The target was a type II toxin-antitoxin system RelE/ParE family toxin from Acidobacteriota, or possibly one domain of it.

Target sequence: MHELPLTADDHSVHSRGADTELAEAREWYAHQREDLDLEFMQSIDDAFSRIVANPHQYPNVYRSLRRCVVHRFPFAIFYELAVDEVKVIAVFHSRRDPERWKSRG

Starting nanobody (VHH), numbered sequentially along the chain: QVQLVESGGGLVQAGGSLRLSCAASGFTSIIYAMAWYRQAPGKEREWVAAILNLTNTPKYADSVKGRFTISRDNAKNTVYLQMNSLKPEDTAVYYCYVLSSSFYWGQGTQVTVSA

The predicted pose of the binder on its target:
Amino acid sequence: MHELPLTADDHSVHSRGADTELAEAREWYAHQREDLDLEFMQSIDDAFSRIVANPHQYPNVYRSLRRCVVHRFPFAIFYELAVDEVKVIAVFHSRRDPERWKSRG
Amino acid sequence: QVQLVESGGGLVQAGGSLRLSCAASGFTSIIYAMAWYRQAPGKEREWVAAILNLTNTPKYADSVKGRFTISRDNAKNTVYLQMNSLKPEDTAVYYCYVLSSSFYWGQGTQVTVSA
């Protein structure tokens, strides 16, 4: 499992979307080793492909939130299902305080 | 405002081909995936194919592998489904699907494959 250091300032979680979290992680991995960002992107895409193919396959982990674990990297995609709607809430580092993603739900 | 405009459906004989298109506009967040689902009468909507945004990787349901090809024109933000060797079992309404900060469905386009 490739580790990303947790940021010291997590208080801005409400102002951040999954796009920002992905961009920051990609940039960090790009500086660690040649092609590690490409491996990260492949693992993220693979996780999204599992959600798209069958969004009900993952159980609720907190209220209406579901969690899809990203393989090889310490991330998970959190999403909600409503009738005919998947809402991507966050792409979080798996070691972050659970209250940060629970408050988005 | 988000819009999905589907086209390309129709009536075709078994063994024939069709190409579906879905033009996406109005997205302000990253698109994570673009996909096609289908729903035959009396059945649940099922996933057919997806193209993943970060690596541009196609994925297919087993029932269509080798016959269908999904592709994306990034300049037009359009996804295509090339359907070859069509079978009567492929008869369904085909829905474009886009996963971004939420997901969005198209209105659907009818594909009918006659024996």

All structures and outcomes described here were computed by structure prediction, and no binding was measured.

The first mutant, T55V in CDR2, ranked worse than the starting design, which remained the reference. The binder's Thr55 had lain against Met41, Gln42 and Asp45 on a target helix, hydrogen bonding to Asp45 through both backbone and side chain. Valine has nearly the same shape but a methyl in place of the hydroxyl. It kept the backbone bond and lost the side-chain bond and the Met41 contact, which suggests that the hydroxyl suited this spot beside a carboxylate. Elsewhere, the binder's Ser29 gained a hydrogen bond to target Asp19, while its Tyr97 lost contact with target Val52.

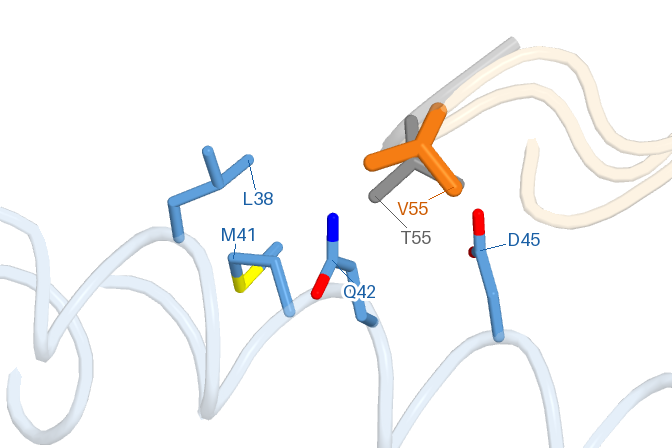
T55V beside target Met41, Gln42 and Asp45, with the old side chain in gray, the new one in orange and target residues in blue. Dashes in these pictures mark polar contacts in a single prediction; the description keeps to bonds found in a majority of the models.

Combining L52M in CDR2 with S101D in CDR3 gave a mutant that ranked better and became the reference. Met52 rested against target Asp45, Phe48 and Ser49, just as leucine had. Asp101 gave up serine's main-chain hydrogen bond with target Val88 and only grazed that residue and Lys87. The flexible methionine may have fitted the helix more comfortably, or the new negative charge may have complemented Lys87, although no salt bridge appeared. Neither mutation could be credited separately.

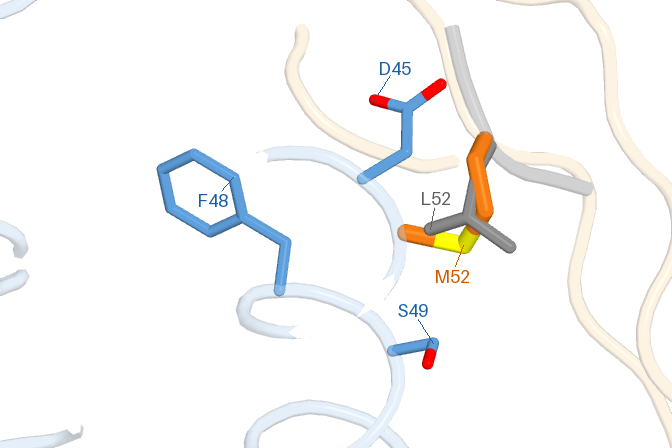
L52M with target Asp45, Phe48 and Ser49.

On this new background, T55V ranked far worse and was discarded. Valine again lacked the side-chain hydrogen bond to target Asp45 and the contact with Met41, and this time it also stopped packing against Asp45. In CDR3, Leu99 lost touch with target Val52, and Ser102 lost its hydrogen bond to target Glu85. The repeated result strengthened the inference that the threonine hydroxyl mattered.

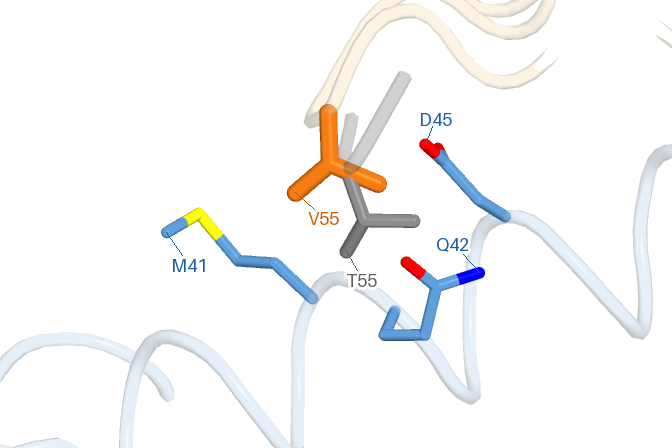
T55V in the Met52/Asp101 background, with target Met41, Gln42 and Asp45.

The CDR2 mutation T57P also ranked far worse than the reference. Thr57 had only brushed target Gln42, and proline made no consistent contact, so the larger changes lay in its neighbours. The binder's Asn56 came against target Gln42 and Asp45 and hydrogen bonded to the Gln42 backbone, whereas Thr55 stopped packing against target Met41 and Asp45. The binder's Leu99 also lost target Val52. Proline restricts the backbone and has no amide hydrogen, so it probably reshaped the loop at the expense of Thr55.

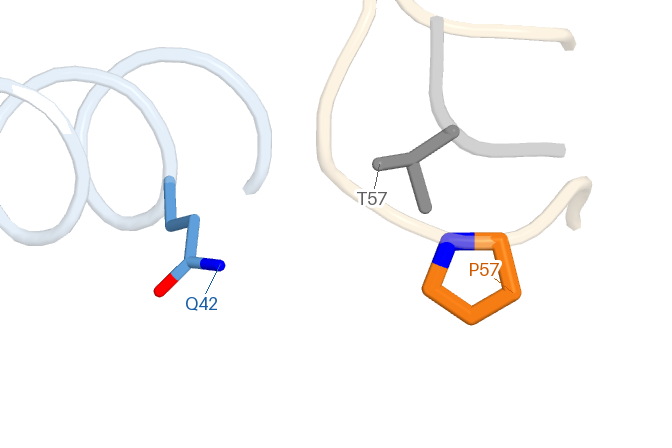
T57P near target Gln42.

N53G, in the same loop, ranked better and was carried forward. Both asparagine and glycine made only marginal contact with target Asp45, and the sole change elsewhere was that the binder's Leu99 no longer met target Val52. The contacts did not explain the gain, which may have reflected an unfavorable effect of asparagine within the loop.

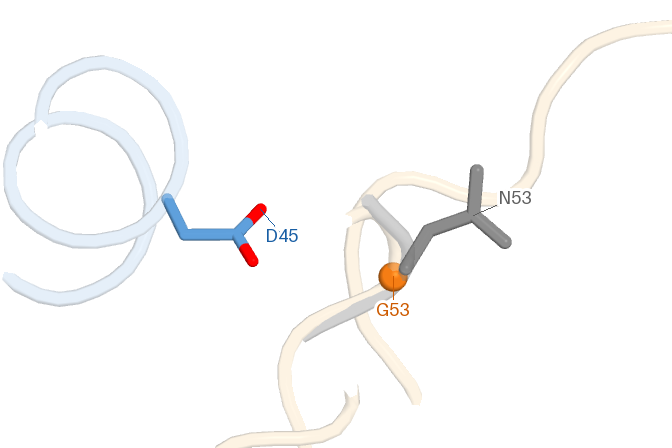
N53G near target Asp45.

With F103S in CDR3, the design ranked better again, and this mutant became the reference. Phe103 had covered Asp84, Glu85 and Val86 at the start of a target strand, pairing with Val86 through the main chain. Serine retained the pairing and the contact with Val86, and added a side-chain hydrogen bond to the Val86 backbone. The binder's Asp101 now formed a main-chain bond with target Val88, and its framework residue Trp105 bonded to the backbone of target Asp84. A small polar side chain plausibly let CDR3 settle along the strand more readily than a bulky ring beside two acidic residues had.

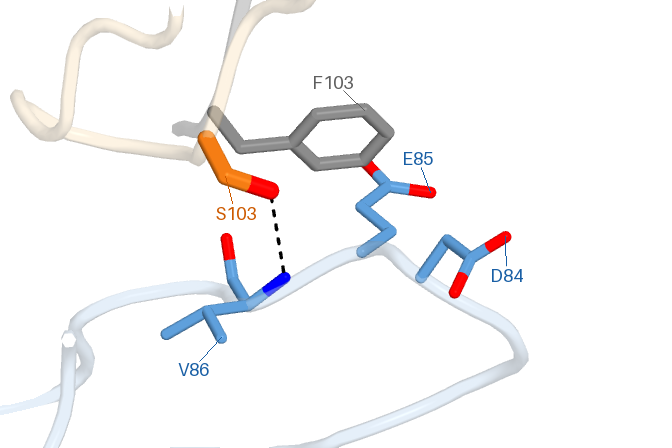
F103S against target Asp84, Glu85 and Val86.

A mutant carrying both A50P and G53S in CDR2 ranked worse and was not kept. Before and after, binder position 50 only skimmed target Val52, and position 53 only skimmed target Asp45. Farther away, the binder's Ser103 shifted its packing from target Val86 to Glu85. Proline may have strained the strand leading into CDR2, but this mutant alone could not separate the two mutations.

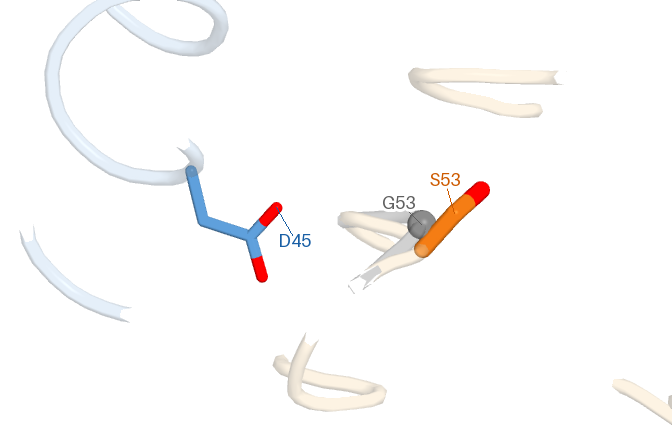
G53S, made together with A50P, near target Asp45.

Y32N in CDR1 left the ranking about the same, and tyrosine was retained. Tyr32 had hydrogen bonded to target Asp19 and leaned against Phe48. The shorter asparagine kept only the Phe48 contact, and the binder's Thr55 lost a hydrogen bond to target Gln42. Neither bond appeared to be essential.

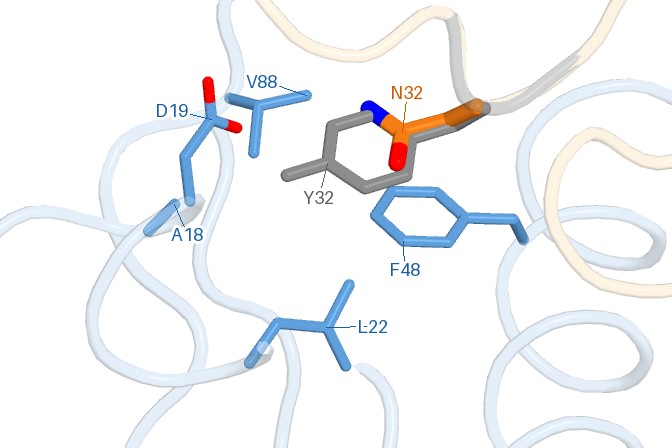
Y32N among target Ala18, Asp19, Leu22, Phe48 and Val88.

The CDR3 mutant S100N ranked level with the reference and did not replace it. Serine and asparagine, both small and polar, sat at the very edge of contact with target Val88. The binder's Tyr32 gained a hydrogen bond to the backbone of target Asp19, without evident benefit.

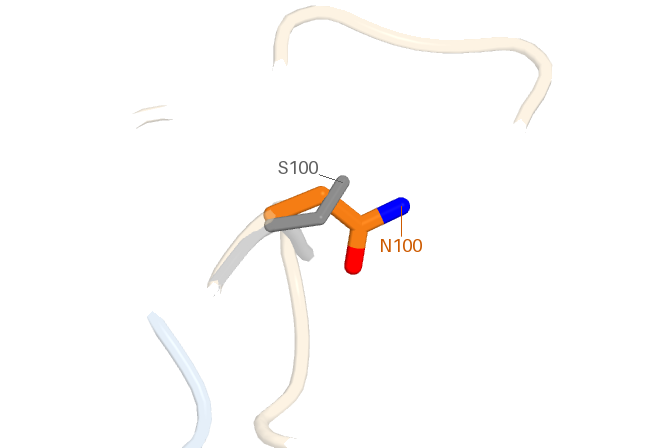
S100N, with no target residue near enough to be drawn.

Made alone, G53S ranked about the same, so glycine stayed. Serine was as peripheral to target Asp45 as glycine had been, although the binder's Thr55 and Thr57 both lost their hydrogen bonds to target Gln42. This result pointed to A50P, alone or in combination with serine, as the likely source of the earlier double mutant's decline.

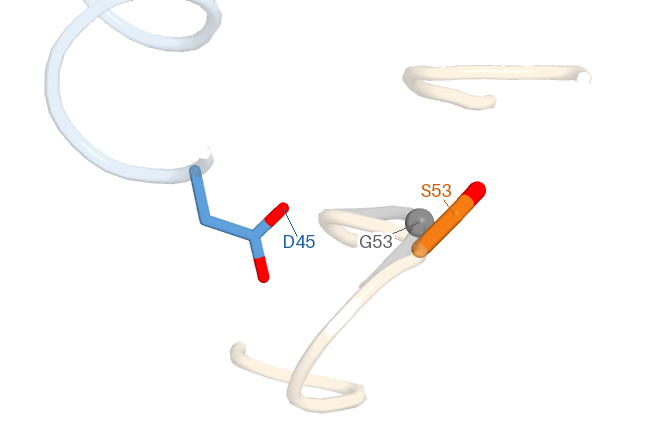
The single mutation G53S near target Asp45.

G53L likewise made no real difference to the ranking and was set aside. The larger, hydrophobic leucine still scarcely reached target Asp45, and the binder's Thr55 stopped packing against that residue. Since serine and leucine were both tolerated, the earlier gain from N53G was unlikely to have depended on the special flexibility of glycine.

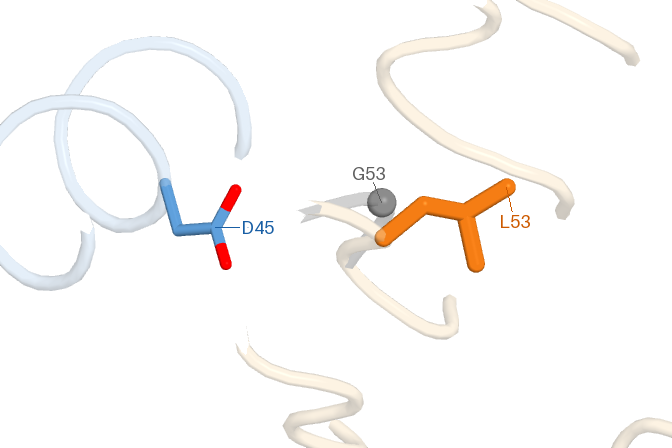
G53L near target Asp45.

S103H in CDR3 ranked worse, and the reference kept its serine. Histidine preserved the main-chain pairing and packing with target Val86, hydrogen bonded to the backbones of Asp84 and Val86, and reached Glu85 as well. However, the binder's Trp105 lost its own bond to target Asp84, and Thr55 and Thr57 lost theirs to target Gln42. The ring may have made its local contacts at a cost to the overall fit, consistent with the advantage of serine over phenylalanine.

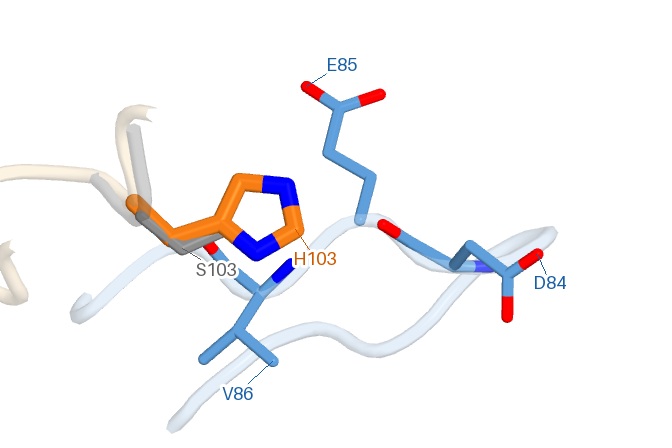
S103H against target Asp84, Glu85 and Val86.

Together, T57Q in CDR2 and S102I in CDR3 ranked about the same as the reference, and neither was adopted. Gln57 lost threonine's hydrogen bond to target Gln42 and merely approached Asp46. Ile102 lay against target Glu85 and Lys87, which serine had hardly reached. The binder's Ser103 also gained a bond to the backbone of target Asp84, while Thr55 lost its bond to target Gln42. The two mutations may have offset each other, or each may have had little effect.

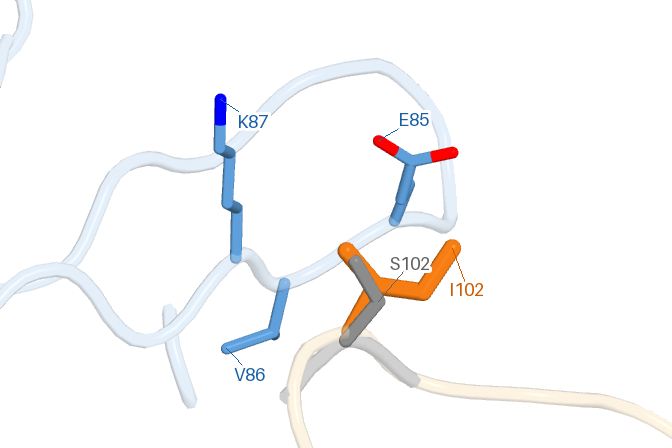
S102I, made together with T57Q, beside target Glu85, Val86 and Lys87.

The S103L mutant ranked worse and was dropped. Leucine maintained the main-chain pairing and packing with target Val86 but could not supply serine's side-chain hydrogen bond. A new bond from the binder's Tyr97 to the backbone of target Val52 did not make up the difference. Serine had now outranked phenylalanine, histidine and leucine here, suggesting that the site favored a side chain both small and able to hydrogen bond.

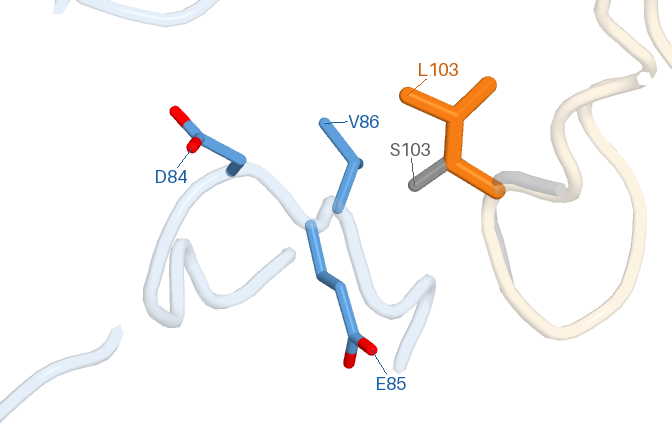
S103L against target Asp84, Glu85 and Val86.

G53Y in CDR2 produced no appreciable change in rank, and the reference stood. Even tyrosine made only glancing contact with target Asp45, while the binder's Thr57 lost its bond to target Gln42. Such tolerance of size suggested that the side chain at position 53 pointed largely away from the interface.

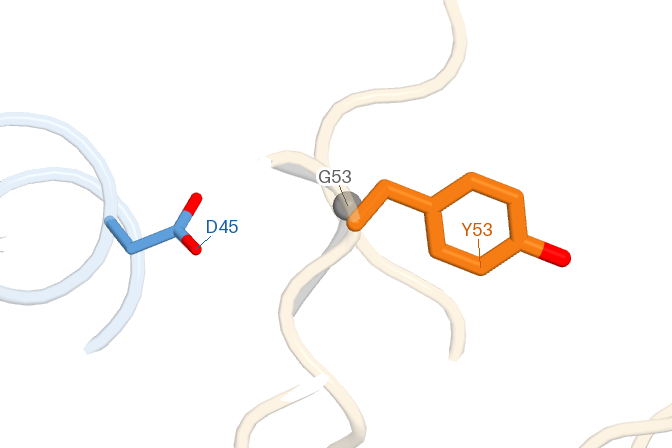
G53Y near target Asp45.

Y97W in CDR3 ranked on a par with the reference and was not carried forward. Tryptophan lay against target Val52 as tyrosine had and gained no new partner. Either aromatic ring seemed sufficient to cover this hydrophobic residue.

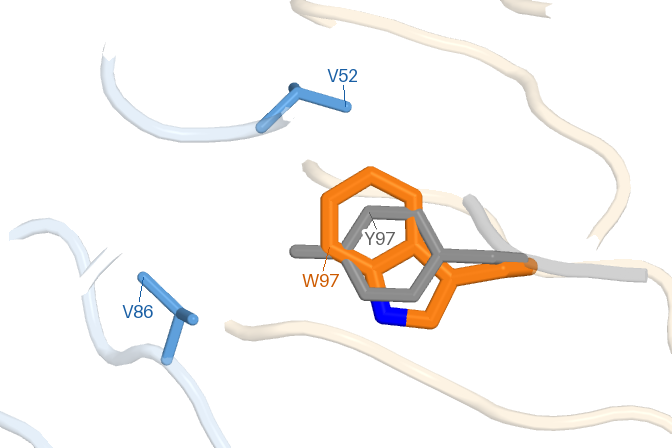
Y97W with target Val52 and Val86.

The best design overall was therefore the one carrying L52M, N53G, S101D and F103S. It ranked far better than the starting nanobody, and its interface was predicted with confidence.

Final sequence: QVQLVESGGGLVQAGGSLRLSCAASGFTSIIYAMAWYRQAPGKEREWVAAIMGLTNTPKYADSVKGRFTISRDNAKNTVYLQMNSLKPEDTAVYYCYVLSDSSYWGQGTQVTVSA

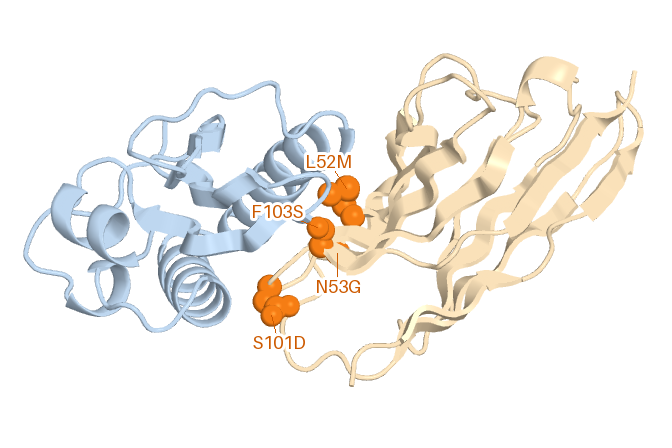
The final complex, with the target in pale blue, the binder in pale orange and the side chains that differ from the start as orange spheres.

Taken together, the predictions favored a binder that engaged both the target helix from Met41 to Ala53 and the strand around Val86 and Val88. On the helix, they favored threonine at binder position 55, with its hydroxyl bonded to target Asp45. The modelled interface also used hydrophobic Met52 and Leu54 against this helix, Lys59 in a salt bridge with target Asp46, an aromatic residue at position 97 over target Val52, and Leu99 against target Phe48, Val86 and Val88, although Leu54, Lys59 and Leu99 were never varied. Along the strand, the predictions favored main-chain pairing through binder positions 101 and 103, with a small, hydrogen-bonding serine at 103. Binder position 53 accepted glycine, serine, leucine or tyrosine, and positions 32 and 100 tolerated asparagine. The choices to avoid were valine at 55, asparagine at 53, bulky side chains at 103, and proline at 57 and probably at 50.